The target is the FMN-dependent NADPH-azoreductase from Actinomycetes.

Target sequence: MKIGIISGSVRQGRNSAHVARWVASSVKDLGLADVDFEVVPLADYQLPAFDSPISPMAATEPFENPEVARWGRTIASFDAYILVTPEYNHSVPGALKNAVDWLGRELHGKPIAFVSYGADGGVRATEHWRQIVANFEMIDIRSSIALGLFTDFDKDGIAPQPRRAAEIATLANSLVATTRRWQRDLTSQAA

Starting nanobody, numbered sequentially along the chain: EVQLQASGGGLVQAGGSLRLSCAASGRRISYLTFAWFRQAPGKEREFVTAIQWYYGSTSYTDSVKGRFTISRDNAKNTVYLEMNSLKPEDTAVYYCATGPPSVPLLRKRPSEAQYWGQGTQVTVSS

Structure prediction before any mutation:
Amino acid sequence: MKIGIISGSVRQGRNSAHVARWVASSVKDLGLADVDFEVVPLADYQLPAFDSPISPMAATEPFENPEVARWGRTIASFDAYILVTPEYNHSVPGALKNAVDWLGRELHGKPIAFVSYGADGGVRATEHWRQIVANFEMIDIRSSIALGLFTDFDKDGIAPQPRRAAEIATLANSLVATTRRWQRDLTSQAA
Amino acid sequence: EVQLQASGGGLVQAGGSLRLSCAASGRRISYLTFAWFRQAPGKEREFVTAIQWYYGSTSYTDSVKGRFTISRDNAKNTVYLEMNSLKPEDTAVYYCATGPPSVPLLRKRPSEAQYWGQGTQVTVSS
Repeated sequence: MKIGIISGSVRQGRNSAHVARWVASSVKDLGLADVDFEVVPLADYQLPAFDSPISPMAATEPFENPEVARWGRTIASFDAYILVTPEYNHSVPGALKNAVDWLGRELHGKPIAFVSYGADGGVRATEHWRQIVANFEMIDIRSSIALGLFTDFDKDGIAPQPRRAAEIATLANSLVATTRRWQRDLTSQAA
Repeated sequence: EVQLQASGGGLVQAGGSLRLSCAASGRRISYLTFAWFRQAPGKEREFVTAIQWYYGSTSYTDSVKGRFTISRDNAKNTVYLEMNSLKPEDTAVYYCATGPPSVPLLRKRPSEAQYWGQGTQVTVSS
């Protein structure tokens, strides 16, 4: 299986890149059999503001905009996701929400887990994301990580508290187990 | 469940061409990745090519690049394998399979394919 670690911020000096790399390193160290993790930096995509007259869920072919098509193709290639998300203004980041607004079947029914960060751990962003991904019928796992800006970071980037190693192991094992069930169900339900 | 019917195998001379078809039935075909595998006598089943249905993203094993082309037809729910410049070493039973969207993992791990069509024999004579 292939799991996308989505780095959800485009801001200069962004903590989401540091968090995504820490997630990628931590899950690699677990030695999970037959699982590949890939970091997907949202900052590598120049997505326009969502303006399609066609709902992405209703689209029958990829959008013509090359960056939108490249984004959709990349996201579609994964079986599951770890969304690394800041909390902006007690909610989800606008740029990440816009990126998700371009998607439909690429996400539909797939497992997802959340790693948030913020002054209060980004927990509001996570709960808003759970509501958003419900529209895609995604399987959000209960296990999540909430990184505190003042406790899990230093001037050089992420400096996670000792307990975070056990939390990422629990999150990753739960996501992989859920994705294996989803893979079995996908081919059965496709009949 | 997804059902797969492979057809179009046969006997051809070296340098000849064949087109294999894999008719798929079931729901959510556009969510799936489809692949061709082959098994020569006394060999393990090997990856040939795959296509992610919706985006049309393709992957080929090196020995068939430039000779084989995978495609799909949305109206017929059918995957095609166009085989050109056939060689005696292409002689095998060809299988179509479907599974999750992770094309690179499906190519490396045939056990992740959930549904297999019946094989179709391709024989290339010198």

All structures and effects on binding here are a prediction model's estimates, presumably reasonable but not measured.

## Step 1: L32W

Q: The binder's L32, in CDR1, only grazes target L186. What does L32W do?

A: Predicted affinity is much lower, and the starting design remains the parent, the design on which the next change is made. The variant cannot be placed reliably on the target. So faint a contact does not explain the loss, though there may be too little room here for tryptophan's double ring.

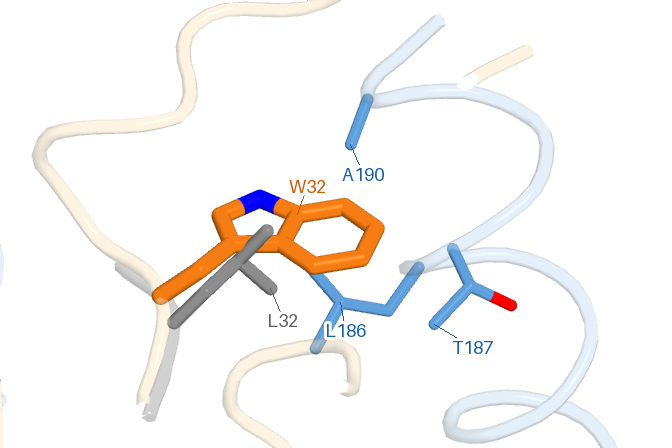
L32W is overlaid on the parent's pose near target L186, T187 and A190, with the old side chain gray, the new one orange and target residues blue. The close-ups each come from a single predicted structure, whose polar contacts are dashed; the text goes by what most predictions agree on, which may be fewer bonds.

## Step 2: R28T+P101L

Q: Binder R28, in CDR1, brushes target H108, while P101, in CDR3, lightly meets target A76, S77, F78, D79, K110 and W182. How does R28T+P101L fare?

A: The predicted effect is about neutral, so the parent is kept. T28 makes no lasting contact, and L101 rests against target R105. The binder moves, bringing its S102 against target W182 and its P104 against target S77 and F78. In exchange, binder S30 loses its hydrogen bond to target R105, binder Y31 leaves target H108, and binder E1 leaves target A191. The gains and losses may roughly cancel.

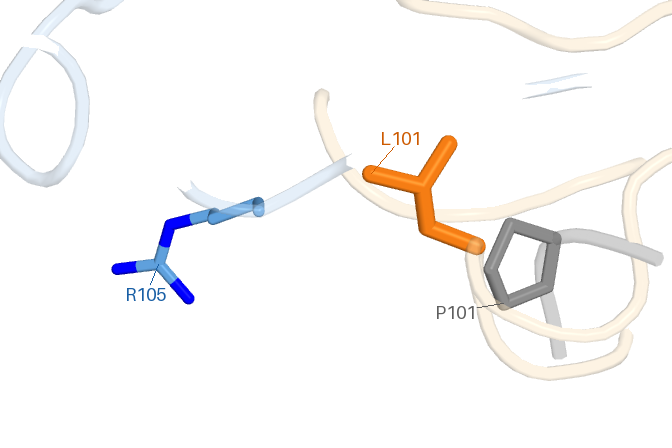
P101L is shown beside target R105, with the parent overlaid on the variant's pose.

## Step 3: Y55H

Q: In CDR2, binder Y55 lies against target P62, G72, R73, A76 and E106, and hydrogen-bonds to E106. What follows from Y55H?

A: The change is strongly disfavored by the calculation and is dropped. No dependable binding arrangement emerges. Histidine is aromatic and polar but shorter than tyrosine, so it probably cannot both cover this patch and reach the carboxylate of target E106.

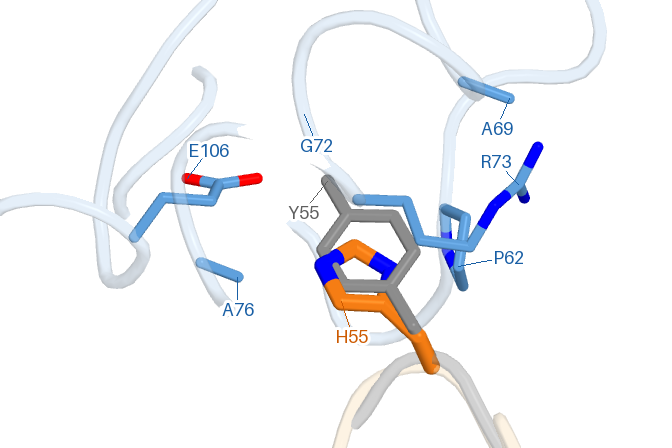
Y55H is overlaid on the parent's pose among target P62, G72, R73, A76 and E106.

## Step 4: S30T+Y31F

Q: In CDR1, binder S30 hydrogen-bonds to target R105, and binder Y31 leans on target R105 and H108. What is the effect of S30T+Y31F?

A: Predicted affinity is lower, and neither change is kept. T30, which still has a hydroxyl, preserves the hydrogen bond. F31, however, leaves target H108 and only skims R105, and binder Y54 also loses its contact with that arginine. Removing tyrosine's hydroxyl may leave position 31 too short to span both target residues, although the threonine could share the responsibility.

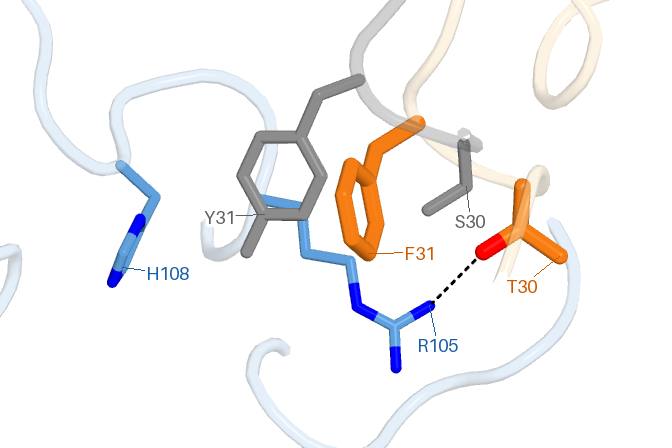
S30T+Y31F is shown with target R105 and H108.

## Step 5: Y54G

Q: Binder Y54, in CDR2, sits against target T60, E61, P62 and R105 and hydrogen-bonds to the backbone of E61. What happens with Y54G?

A: The predicted effect is strongly negative, leaving the parent in place. The model finds no convincing position for the variant. Glycine removes both the ring and the hydroxyl that engage this target loop, and it may also make CDR2 more flexible.

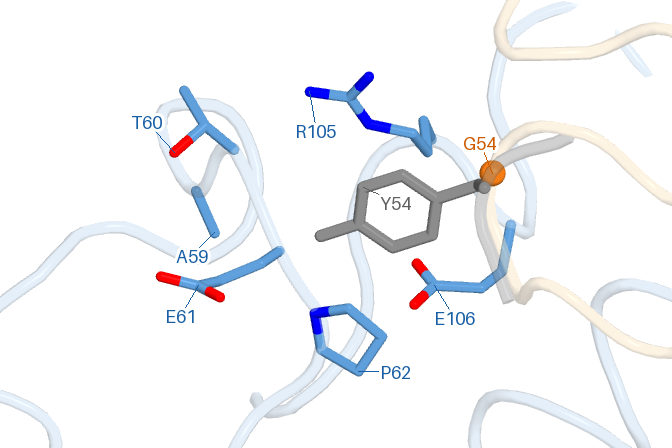
Y54G is overlaid on the parent's pose beside target T60, E61, P62 and R105.

## Step 6: R28S+S102R

Q: Binder R28 has a glancing contact with target H108, and binder S102, in CDR3, hydrogen-bonds to target D79 through both backbone and side chain. How does R28S+S102R compare with the parent?

A: Its predicted affinity is far lower, and the pair is discarded. The modelled complex is too uncertain to show new contacts. Arginine can pair with aspartate, but here its bulk may prevent the close approach that gives serine its hydrogen bonds. A contribution from R28S cannot be excluded.

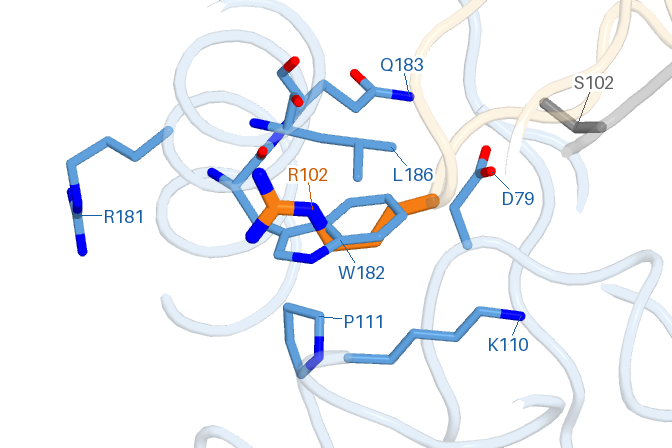
S102R is overlaid on the parent's pose near target D79, K110, W182 and Q183.

## Step 7: R27Q

Q: The binder's R27, in CDR1, just reaches target Q189. What does the calculation make of R27Q?

A: Predicted affinity is essentially unchanged, and the parent stays. Q27 has no consistent partner. The binder settles differently, with its V103 against target W182 and Q183 and its R107 against target M1. Meanwhile, binder E1 and Y31 part from target A191 and H108 respectively, and binder S102 loses its backbone hydrogen bond to target D79. The original arginine seems to contribute little.

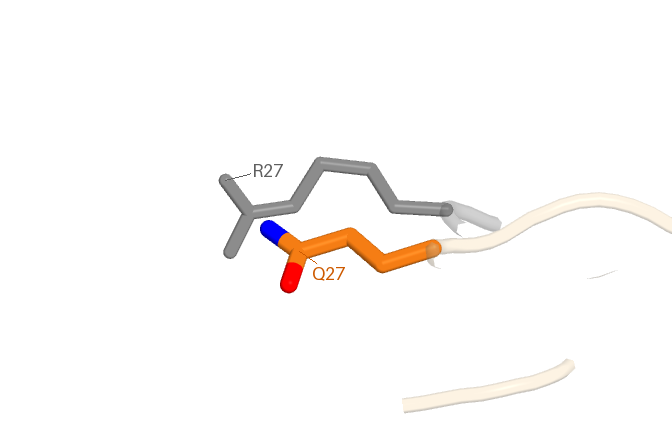
R27Q is shown with the parent overlaid on the variant's pose and no target residue near enough to draw.

## Step 8: L32M+Y55W

Q: Binder L32 grazes target L186, while binder Y55 covers target P62, G72, R73 and A76 and hydrogen-bonds to E106. Where does L32M+Y55W lead?

A: The pair is heavily disfavored by the calculation and is not adopted. No trustworthy complex is predicted. Tryptophan is wider than tyrosine and lacks its hydroxyl, so it may fit poorly beside target E106. Methionine at binder position 32 could also be at fault, and this step cannot separate the two.

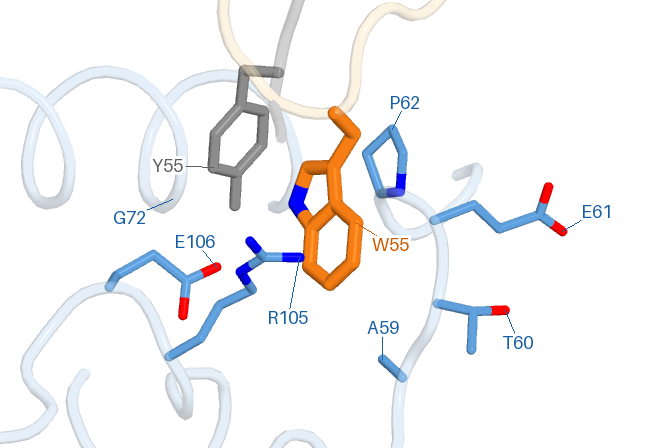
Y55W is shown with target T60, E61, P62, G72, R105 and E106.

## Step 9: G26R+Y55P

Q: Binder G26, in CDR1, has no regular contact with the target, whereas binder Y55 occupies the patch between target P62, R73 and E106. What comes of G26R+Y55P?

A: The predicted effect is large and negative, so the parent carries on. The binder's placement becomes uncertain. Proline offers neither an aromatic face nor a hydroxyl, and it restricts the backbone. That seems the likelier cause given Y55H, although G26R is not tested alone.

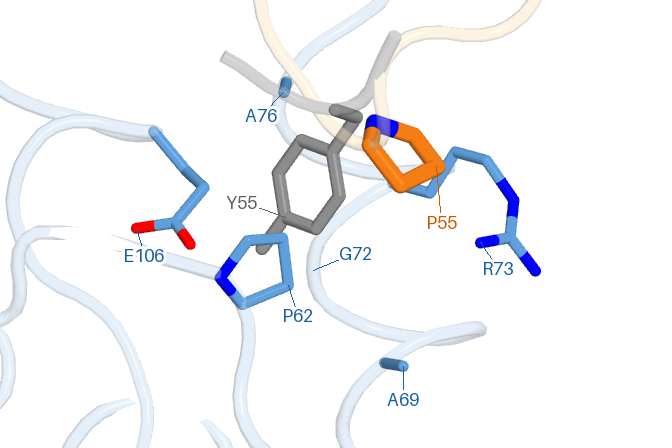
Y55P is overlaid on the parent's pose among target P62, G72, R73, A76 and E106.

## Step 10: Y31F+L105A

Q: Binder Y31 contacts target R105 and H108, and the binder's own L105, in CDR3, rests on target K2. What does Y31F+L105A do?

A: Predicted affinity is lower, and the pair is set aside. F31 stays against target R105 but loses H108, while A105 gives up target K2 and only brushes M1 and D79. Both variants containing Y31F lose the H108 contact and are disfavored, which points toward the phenylalanine, though each carries a second change.

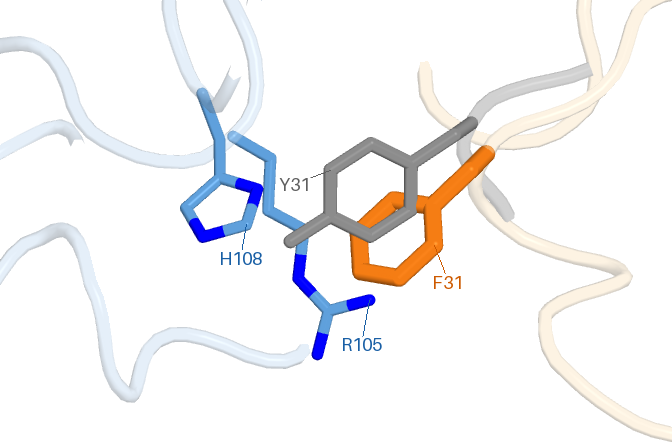
Y31F is shown beside target R105 and H108.

## Step 11: G26Y+S57K

Q: Binder G26 has no settled partner, and binder S57, in CDR2, lightly meets target R73. How does G26Y+S57K turn out?

A: It is disfavored by the calculation, and the parent is retained. Neither new side chain holds a contact with the target. The binder moves, its S102 losing the hydrogen bonds to target D79 and its E1 leaving target A191. Lysine may be repelled by the positive charge of target R73, or replacing glycine may reshape CDR1.

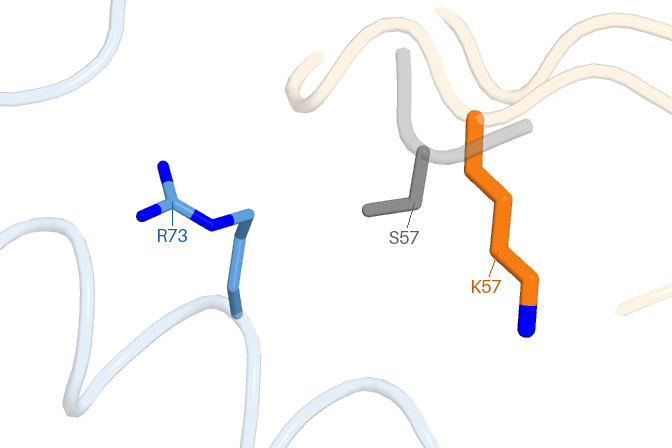
S57K is shown with target R73.

## Step 12: Y31W

Q: The ring of binder Y31 lies against target R105 and H108. What is the result of Y31W?

A: Predicted affinity is higher, and this variant becomes the parent. W31 keeps both contacts and also reaches target M57, while the binder repositions and its E1 leaves target A191. The larger ring probably offers more surface to the flat, charged end of the arginine while meeting the nonpolar methionine. As the only change, the tryptophan can take the credit.

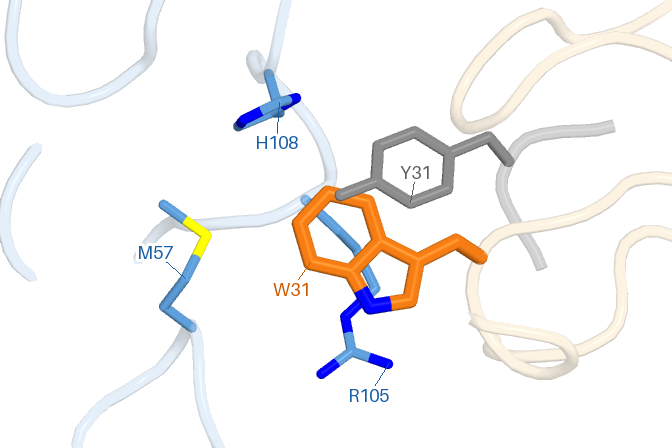
Y31W is shown with target M57, R105 and H108.

## Step 13: S111D

Q: In the parent, now carrying W31, CDR3 residue S111 makes marginal contact with target T187. What does S111D bring?

A: The calculation has no real preference, and the change is not kept. D111 meets target T187 just as faintly. This position probably lies at the rim of the interface, where an added charge can stay in water.

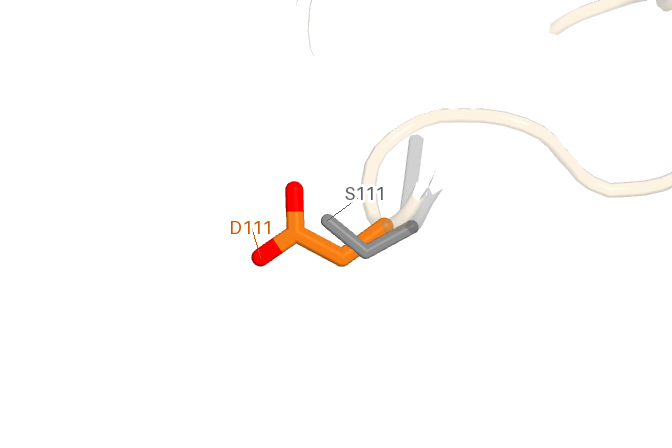
S111D is shown with no target residue close enough to draw.

## Step 14: P104S+L105A

Q: In the current parent, CDR3 residue P104 sits against target S77 and D79, and binder L105 no longer has a stable contact. What happens with P104S+L105A?

A: The predicted effect is positive, and both changes join Y31W in the new parent. S104 lies against target K2, and A105 skims target M1, D79 and Q183. The binder adjusts so that its P100 meets target W182 and its P101 meets Q183. There are apparent costs: binder R109 nears the like-charged target R180, binder Y55 leaves target A69, and binder Q114 loses a hydrogen bond to the backbone of target L186.

Replacing a rigid proline and trimming an unengaged leucine may let CDR3 settle better against the helix bearing target W182 and Q183. Neither change can be credited alone, and L105A also appears in the disfavored pair of step 10.

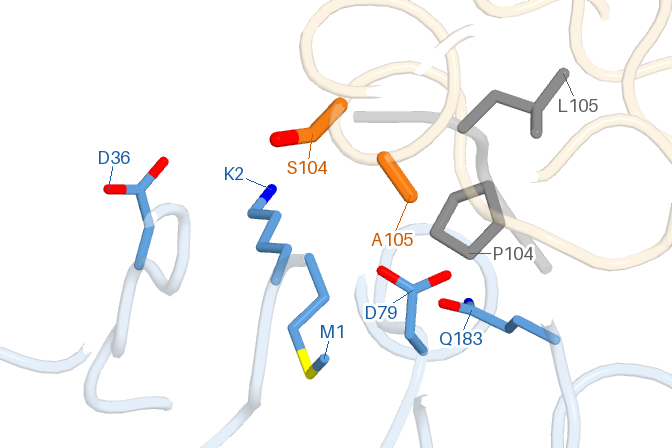
P104S+L105A is shown near target M1, K2, D79 and Q183, with the earlier binder overlaid on the variant's pose.

## Step 15: Y54N

Q: Binder Y54 still covers target T60, E61, P62 and R105 and hydrogen-bonds to the E61 backbone. How does Y54N fare?

A: Predicted affinity is much lower, so the tyrosine stays. The model cannot settle on a placement for this variant. Asparagine can form hydrogen bonds but lacks tyrosine's length and broad face. Together with Y54G, this suggests that the site needs a large ring, and that polarity alone is not enough.

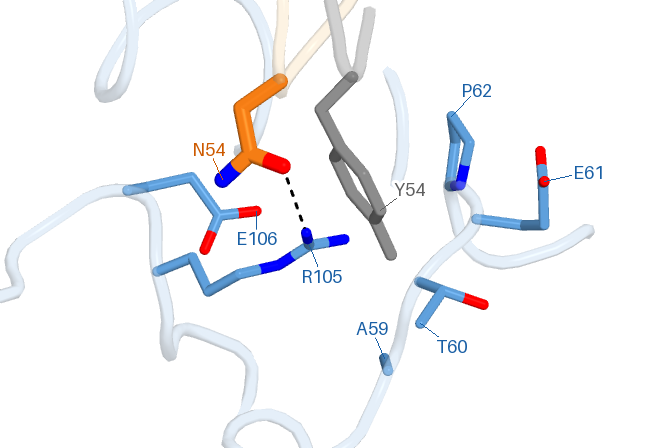
Y54N is shown with target T60, E61, P62 and R105.

## The final design

The best design is the one from step 14, carrying Y31W+P104S+L105A. Its predicted affinity is much higher than that of the starting nanobody, and its interface is modelled with confidence.

Final sequence: EVQLQASGGGLVQAGGSLRLSCAASGRRISWLTFAWFRQAPGKEREFVTAIQWYYGSTSYTDSVKGRFTISRDNAKNTVYLEMNSLKPEDTAVYYCATGPPSVSALRKRPSEAQYWGQGTQVTVSS

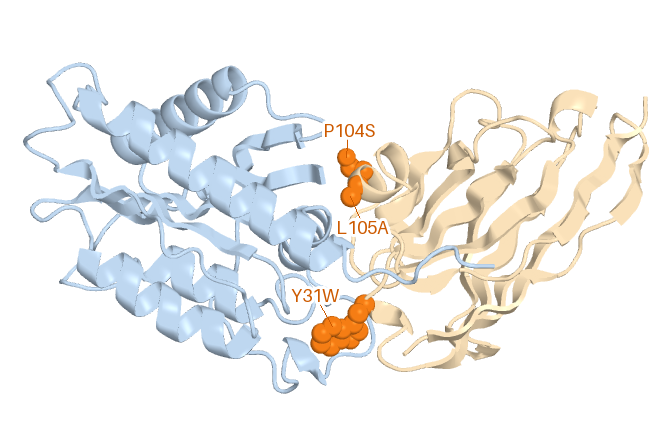
The whole final complex is shown with the target pale blue, the binder pale orange and the side chains that differ from the start as orange spheres.

Q: What does this target want from a binder?

A: The predictions favor tyrosines at binder positions 54 and 55, each combining ring contacts with a hydrogen bond. Y54 covers the target loop from T60 to P62 and bonds to the E61 backbone, while Y55 lies along target G72, R73 and A76 and bonds to E106. In CDR1, they favor tryptophan at position 31, spanning target M57, R105 and H108, beside a small hydroxyl-bearing residue at position 30 that bonds to target R105.

In CDR3, the favored design keeps S102 hydrogen-bonded to target D79 and has the small pair S104 and A105, a benefit seen only with both together and W31 present. Binder P100 and P101 rest on target W182 and Q183. Binder K108 and R109 form salt bridges with target D36 and D34 respectively, although no step tests their importance.

The calculation most clearly disfavors smaller side chains at binder positions 54 and 55, and tryptophan at 32. On the less direct evidence of paired changes, it also argues against tryptophan or proline at 55, phenylalanine at 31, arginine at 102 and G26Y+S57K. The changes tried at the peripheral binder positions 27 and 111 leave predicted affinity about the same.